Q: The target is the universal stress protein from Streptococcus phocae.

Target sequence: MPQQYKRIIAAVDGSYESELAVEKAINVALRNDAELLLTHVIDAHAYSGEAVFSDYVFDRQEQETKEVLAYYEKMAQDRGLTKIKKIIDIGNPKVLLAKDIPDREQADLIMVGATGLNTFERLLIGSSSEYVLRHAKIDLLVVRDSHKTF

Starting minibinder: DALEEAEKIVKKYKKKGYVPVQLIIEDGDPGAFVLRFKNKDTGKYLNVPIFYDNDSDELLDEAFKYAKEARQ

Here is the predicted structure of the unmutated complex.
Amino acid sequence: MPQQYKRIIAAVDGSYESELAVEKAINVALRNDAELLLTHVIDAHAYSGEAVFSDYVFDRQEQETKEVLAYYEKMAQDRGLTKIKKIIDIGNPKVLLAKDIPDREQADLIMVGATGLNTFERLLIGSSSEYVLRHAKIDLLVVRDSHKTF
Amino acid sequence: DALEEAEKIVKKYKKKGYVPVQLIIEDGDPGAFVLRFKNKDTGKYLNVPIFYDNDSDELLDEAFKYAKEARQ
């Protein structure tokens, strides 16, 4: 018997596309009776050359991230989802989301907004951007805004 | 339909030593889902896109279910 998804990562980066991905992930989690892992990776490379600012800048960034994840947690709860976990990591977002976080959390689906990968116009047409995802072992749903300007 | 096309593609590339290892879905209008295969002998990857224009929760659920079944 095929297994339903059990633990779904929704990658949050503050973009409009990542919000669309979260909204879809809530519905996917409800349909699968899955745990939703609301996940943000603070990009450590933005601060690696400025050690003087690293500690208190990360603390402020972490607090702002907690507020954003709490907002999405409430959105999910209002729609009836009860299995929710919030994850904040620090590092390289693409590397952590592709491998470390899915492996650590035993996730079986990751959902991202199209801008969250920052690597493809359309992944499926060009295929060169697959290098970023080469090490991902779990299924991926890229959510794009299908309602552009009329 | 896109799932029938997916089934044909899996059968075709299985004969050539390719095993499906990942489903990637790009949601949109049109959308696409990509069956990613790895060759058992050479280790090379192959991505095969299948385009669809019906972006529904049911299609997404069926595509994910099929992809999991095809890997078993």

A: Every structure and binding outcome here comes from prediction, and nothing is measured.

Q: The first trial changes the binder's aspartate 27 to glutamate and aspartate 29 to glutamate. What happens?

A: Both sit in a loop. Asp27 forms a salt bridge with target Lys24 and a backbone hydrogen bond with target Val142, while Asp29 has no lasting contact. The variant ranks higher and becomes the working design. Glu27 keeps both bonds and also rests against target Lys24 and Leu141, and Glu29 reaches target Ser146. Longer side chains probably add packing without giving up charge, though either mutation could be responsible.

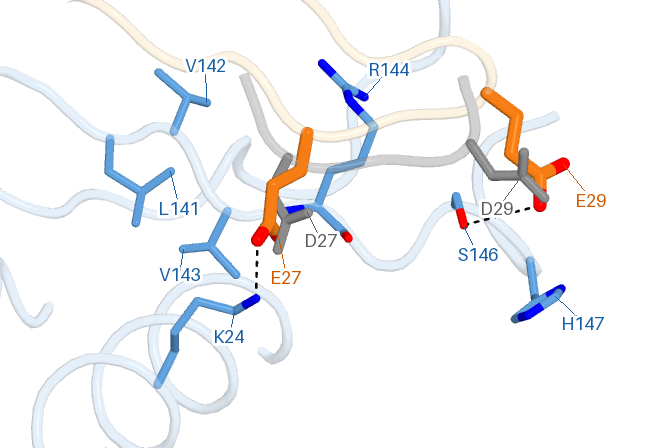
Aspartates 27 and 29 to glutamate, with old side chains gray, new ones orange and target residues, including Lys24, Leu141 and Ser146, blue. The close-ups each come from a single predicted structure, whose polar contacts are dashed; some don't hold up in repeat predictions, and the text doesn't count them.

Q: What about alanine 2 to proline, glutamate 26 to isoleucine and lysine 65 to glutamine?

A: Ala2, in the first helix, has no steady partner. Glu26, in the first strand, touches target Val142 and pairs with target Arg144. Lys65, in the second helix, touches target Gln4. Predicted affinity rises, and all three mutations are kept. Ile26 lies against target Leu123 and Val142, Gln65 meets target Pro2 and Gln4, and the binder's new proline stays out of contact. Hydrophobic packing may suit position 26 better than the salt bridge does.

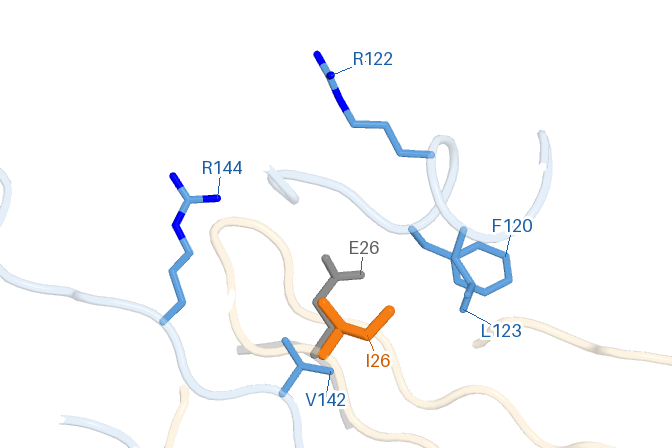
Glutamate 26 to isoleucine, with target Leu123, Val142 and Arg144.

Q: And aspartate 61 to tryptophan with lysine 68 to leucine?

A: Both are in the second helix. Asp61 pairs with target Arg31, while Lys68 pairs with target Asp108, touches target Tyr5 and bonds to the backbone of target Gln4. The modelled interaction gets stronger, so this becomes the working design. Trp61 leans on target Arg31, and Leu68 on target Gln3, Gln4 and Tyr5. Exposed salt bridges compete with water, so covering this surface with nonpolar groups may be worth more.

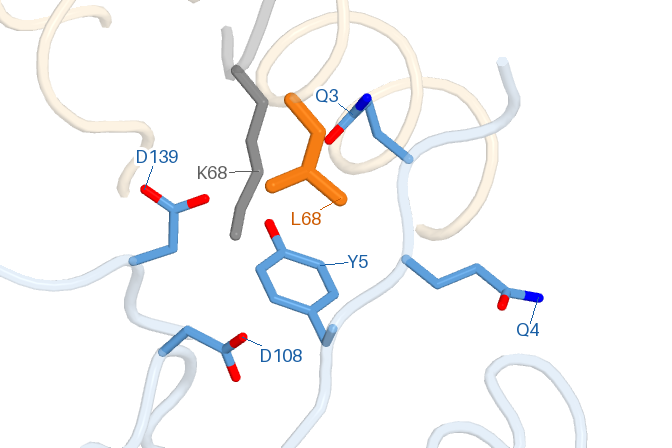
Lysine 68 to leucine, with target Gln3, Gln4, Tyr5 and Asp108.

Q: How do isoleucine 25 to tyrosine, arginine 36 to glutamine and phenylalanine 64 to leucine fare?

A: Ile25 pairs its backbone with target Leu140 and Val142 and touches target Leu141. Arg36, in the second strand, lies near the like charge of target Lys137. Phe64, in the second helix, covers target Tyr5, Leu109, Asp139 and Leu141. The variant ranks far lower and is dropped. Tyr25 keeps the old contacts, Gln36 has none, and Leu64 retains only target Tyr5. Thinner packing at 64 or a bulky ring at 25 could contribute.

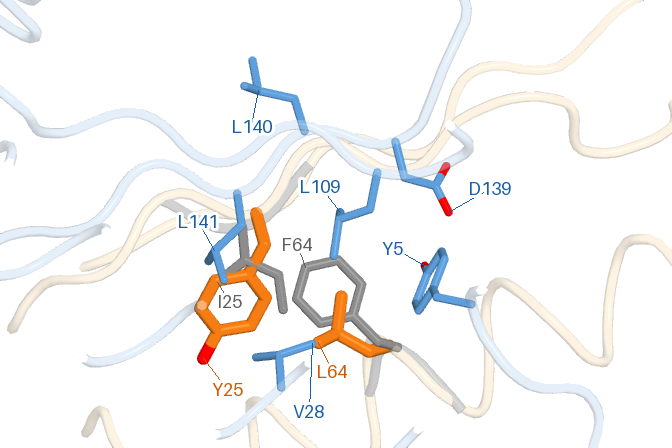
Phenylalanine 64 to leucine and isoleucine 25 to tyrosine, with target Tyr5, Leu109 and Leu141.

Q: What follows from glutamine 22 to arginine and phenylalanine 51 to tyrosine?

A: Gln22, in the first strand, hydrogen-bonds to the target backbone at Ala136 and Ile138 and touches target Lys137 and Ile138. Phe51, in the third strand, makes no contact. Predicted affinity falls sharply, and the working design stands. Arg22 bonds to target Ala136 and Lys137 instead, while Tyr51 remains off the interface. Losing the Ile138 bond and placing a positive charge beside a lysine may both hurt.

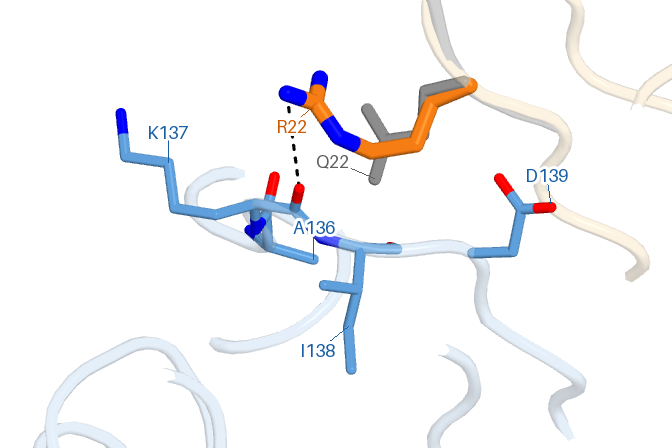
Glutamine 22 to arginine, with target Ala136, Lys137 and Ile138.

Q: What about glutamate 27 to leucine with leucine 68 to methionine?

A: Glu27 holds the salt bridge to target Lys24, touches target Leu141 and bonds to target Val142 and Arg144. Leu68 covers target Gln3 through Tyr5. This pair is predicted to be very damaging and is discarded. Met68 keeps the same neighbours, but Leu27 loses the salt bridge while adding target Val143, and the binder shifts position. The missing charge is the likelier cause.

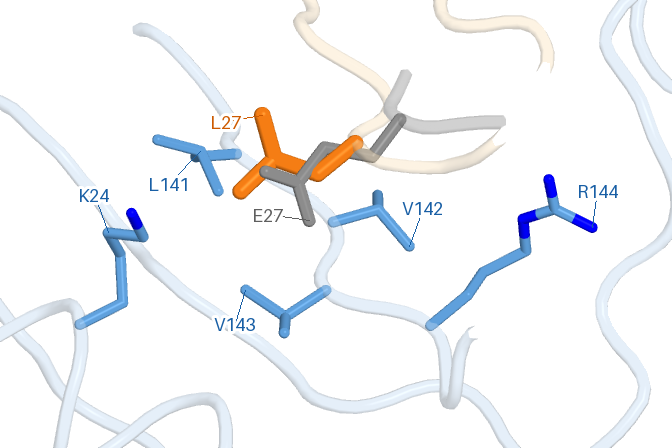
Glutamate 27 to leucine, with target Lys24, Leu141 and Val143.

Q: And glutamate 27 to phenylalanine with arginine 36 to methionine?

A: Glu27 again starts paired with target Lys24, and Arg36 near target Lys137. The variant ranks far worse, so neither mutation stays. Phe27 touches target Lys24 and Val143 and makes backbone bonds to target Val142 and Arg144, while Met36 has no stable contact. Removing a possible repulsion apparently cannot make up for losing the salt bridge.

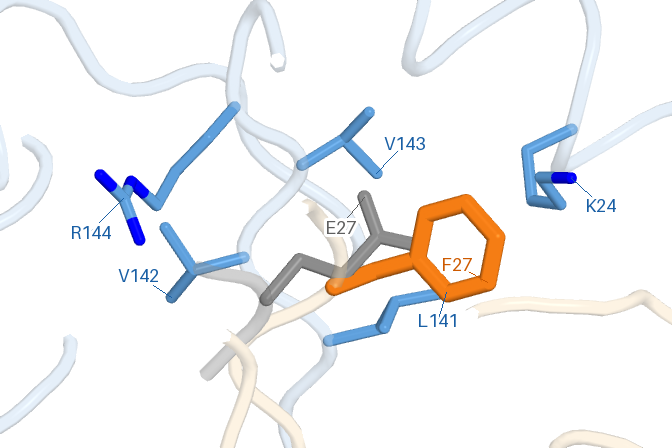
Glutamate 27 to phenylalanine, with target Lys24, Val143 and Arg144.

Q: What do isoleucine 24 to alanine and aspartate 57 to glycine do?

A: Ile24, in the first strand, sits against target Leu133 and Leu140. Asp57, in the second helix, has its own salt bridge to target Lys24. The modelled interaction gets weaker, and the working design is unchanged. Ala24 reaches only target Leu140, and Gly57 loses the bridge. Either loss could matter, and glycine may also loosen the helix.

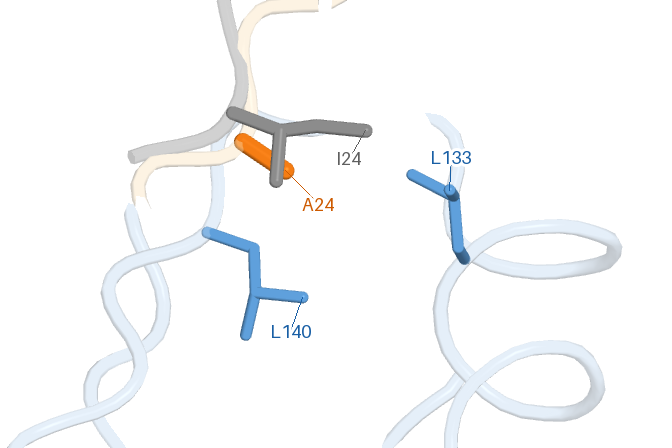
Isoleucine 24 to alanine, with target Leu133 and Leu140.

Q: Suppose glutamate 27 to phenylalanine comes with glutamine 72 to phenylalanine?

A: Glu27 has its bridge to target Lys24, and Gln72, the binder's terminal residue, touches and hydrogen-bonds to target Gln3. Predicted affinity falls steeply, and both are set aside. Phe27 still touches Lys24 but cannot pair with its charge, and Phe72 loses Gln3. Every nonpolar replacement at 27 has accompanied a large drop, which points to the acid, although none is tested alone.

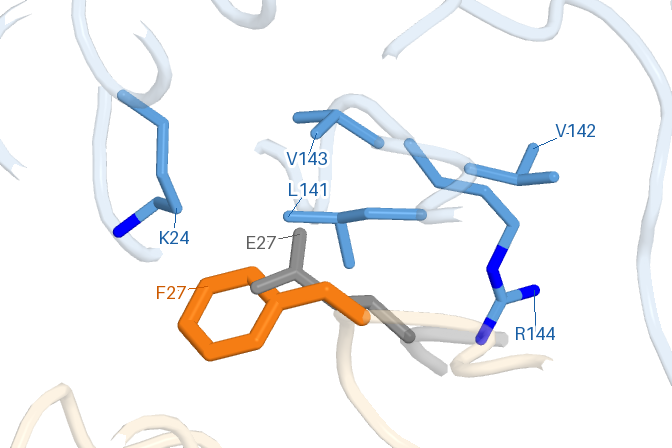
Glutamate 27 to phenylalanine, with target Lys24, Val142 and Arg144.

Q: How about glutamate 29 to valine and phenylalanine 64 to isoleucine?

A: Glu29 only grazes target Ser146, whereas Phe64 spans target Tyr5, Leu109, Asp139 and Leu141. The variant ranks lower and is not kept. Val29 finds target Thr149, but Ile64 holds only target Tyr5. A smaller side chain that branches near the backbone may fill this patch poorly.

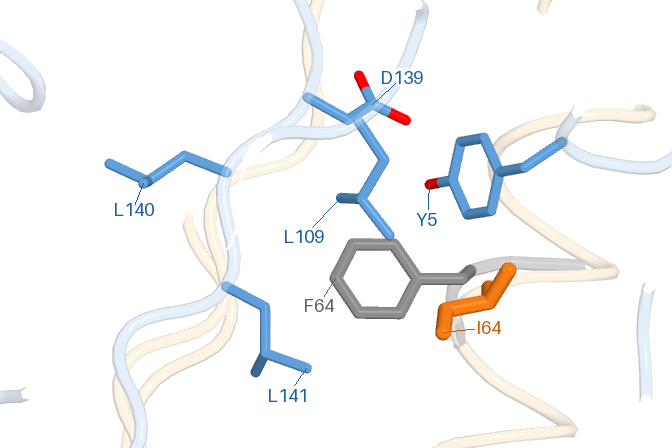
Phenylalanine 64 to isoleucine, with target Tyr5, Leu109 and Leu141.

Q: What happens with glutamine 22 to methionine and aspartate 57 to glutamate?

A: Gln22 bonds to the target backbone at Ala136 and Ile138, and Asp57 pairs with target Lys24. The combination is predicted to be damaging and is left behind. Glu57 preserves the salt bridge, while Met22 touches Ala136 and Ile138 without hydrogen bonds. That suggests the loss of the glutamine's amide is the main cost.

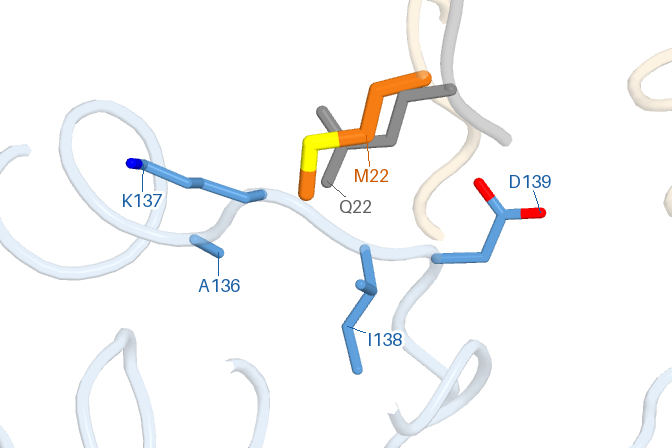
Glutamine 22 to methionine, with target Ala136 and Ile138.

Q: And leucine 23 to histidine, glutamate 58 to aspartate and glutamate 69 to histidine?

A: Leu23, in the first strand, bonds through its backbone to target Asp139 and Leu140. In the second helix, Glu58 brushes target Arg31 and Glu69 brushes target Gln3. The modelled interaction gets much weaker, so the working design stays. His23 keeps the backbone bonds and adds packing and a hydrogen bond with Asp139, but the other two lose touch and the binder shifts. The local contacts do not explain so large a drop; replacing the leucine may disturb the binder's own packing.

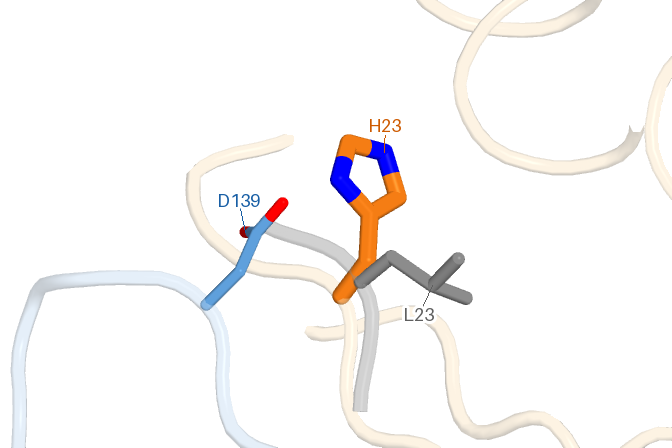
Leucine 23 to histidine, with target Asp139.

Q: What about glutamine 22 to methionine, glutamate 29 to methionine and aspartate 55 to asparagine?

A: Gln22 bonds to target Ala136 and Ile138. Glu29 skims target Ser146, to which the binder's loop residue Asp55 hydrogen-bonds. The variant ranks far lower and is dropped. The prediction cannot place this binder reliably, so its new contacts are unknown. Methionine cannot reproduce the glutamine's hydrogen bonds, which may be part of the reason.

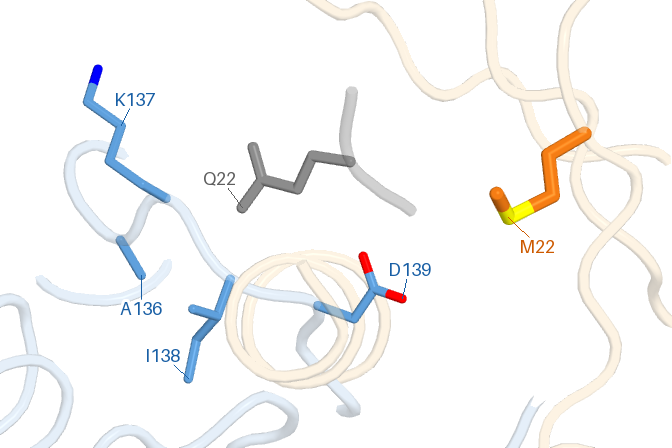
Glutamine 22 to methionine, with the variant laid onto the working design's pose beside target Ala136, Lys137 and Ile138.

Q: How do glutamine 22 to phenylalanine, leucine 23 to valine and glutamate 29 to aspartate compare?

A: Gln22 has its bonds to the target backbone, Leu23 bonds to target Asp139 and Leu140, and Glu29 lightly touches target Ser146. Predicted affinity falls a long way, and none is carried forward. Phe22 lies along target Ala136 through Ile138 without hydrogen bonds, Val23 keeps its bonds and rests on Asp139, and Asp29 loses contact. Once more, packing at 22 seems a poor substitute for the amide.

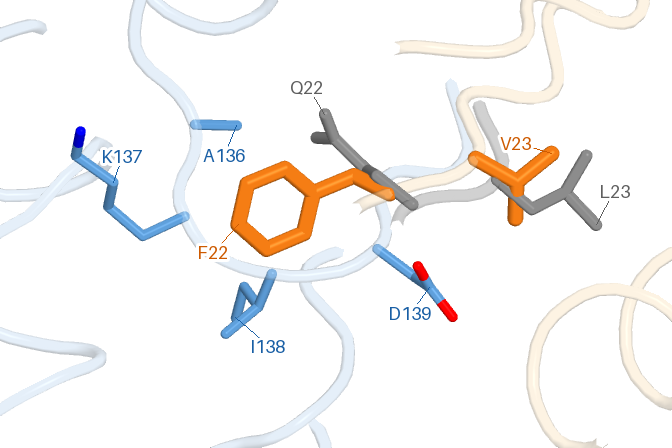
Glutamine 22 to phenylalanine and leucine 23 to valine, with target Ala136, Ile138 and Asp139.

Q: What comes of aspartate 57 to serine with phenylalanine 64 to leucine?

A: Asp57 pairs with target Lys24, and Phe64 covers the patch around target Tyr5 and Leu109. The variant ranks worse, leaving the working design in place. Ser57 has no steady partner, and Leu64 touches target Tyr5 and Val28. Both trials that remove the charge at 57 rank lower, so the lost bridge is a plausible cause, though altered packing at 64 may contribute.

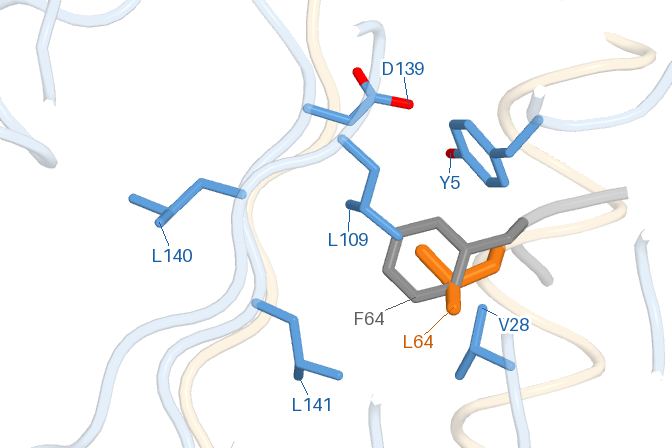
Phenylalanine 64 to leucine, with target Tyr5, Val28 and Leu109.

Q: And glutamate 29 to aspartate with leucine 68 to valine?

A: Glu29 grazes target Ser146, and Leu68 rests on target Gln3, Gln4 and Tyr5. The modelled interaction gets weaker, and the pair is discarded. Asp29 loses contact, Val68 only just reaches Gln3 and Tyr5, and the binder's Gln65 and Gln72 lose their hydrogen bonds to target Gln3. Valine is probably too short to hold this end of the target.

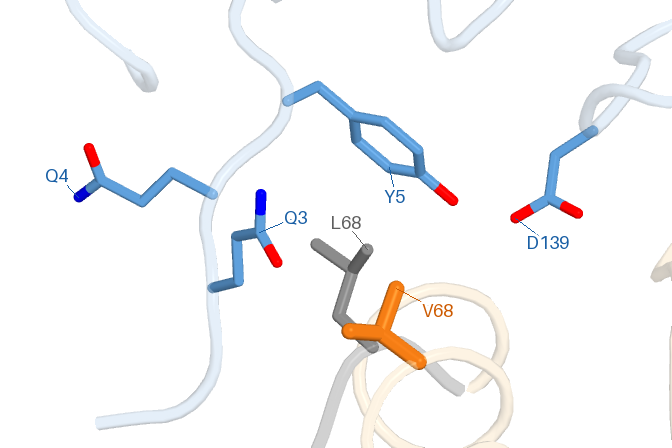
Leucine 68 to valine, with target Gln3, Gln4 and Tyr5.

Q: What about tyrosine 45 to glutamate with phenylalanine 64 to leucine?

A: Tyr45, in the third strand, has no lasting contact in the working design. Phe64 touches target Tyr5, Leu109, Asp139 and Leu141. The variant ranks higher and becomes the working design. Glu45 just reaches target Lys137, perhaps adding a charge attraction. Leu64 fits against target Tyr5, Val28 and Leu109 and bonds to Tyr5 through its own backbone, while binder Trp61 gains target Asn27. Leu64 also appears in two lower-ranking variants, so the accompanying mutations seem to matter, and neither change here earns the credit alone.

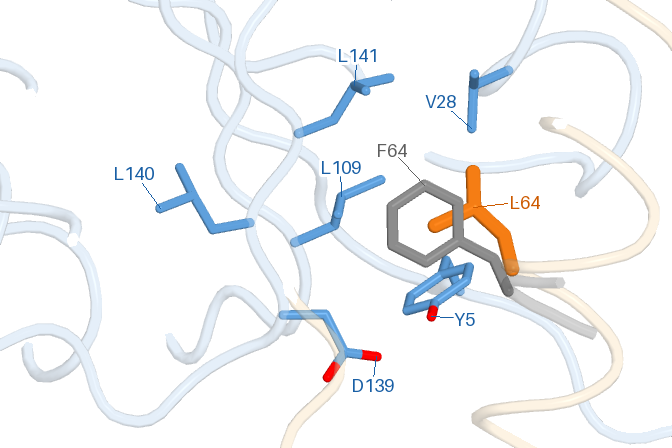
Phenylalanine 64 to leucine, with target Tyr5, Val28, Leu109 and Leu141.

Q: Which design is best overall?

A: This working design, which ranks far higher than the start. It carries Pro2, Ile26, Glu27, Glu29, Glu45, Trp61, Leu64, Gln65 and Leu68, and its interface is predicted with confidence.

Final sequence: DPLEEAEKIVKKYKKKGYVPVQLIIIEGEPGAFVLRFKNKDTGKELNVPIFYDNDSDELLWEALQYALEARQ

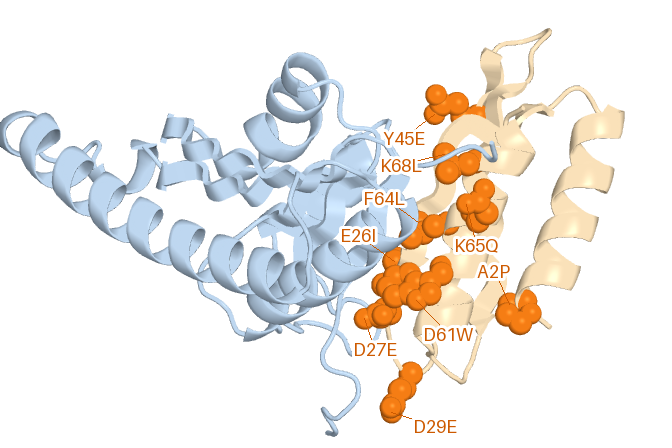
The final complex, with the target pale blue, the binder pale orange and side chains that differ from the start as orange spheres.

Q: What does this target want from a binder?

A: Mutations always come in groups here, so individual preferences are inferences. The predictions favor a strand whose backbone pairs with target Leu140 and Val142. Along it, they favor glutamine at 22 for bonding to the target backbone, leucine at 23, and isoleucines at 24 to 26 against target Leu133 and Leu140 through Val142. Acids at binder positions 27 and 57 suit target Lys24.

On the second helix, they favor tryptophan at 61 over target Arg31, leucine or phenylalanine at 64 reaching target Tyr5 and Leu109, and leucine at 68 against target Gln3 through Tyr5. Binder Arg71 pairs with target Asp139 but is never varied.

They disfavor replacing the binder's Gln22, removing either acid facing target Lys24, and shortening the side chains at binder positions 24 and 68.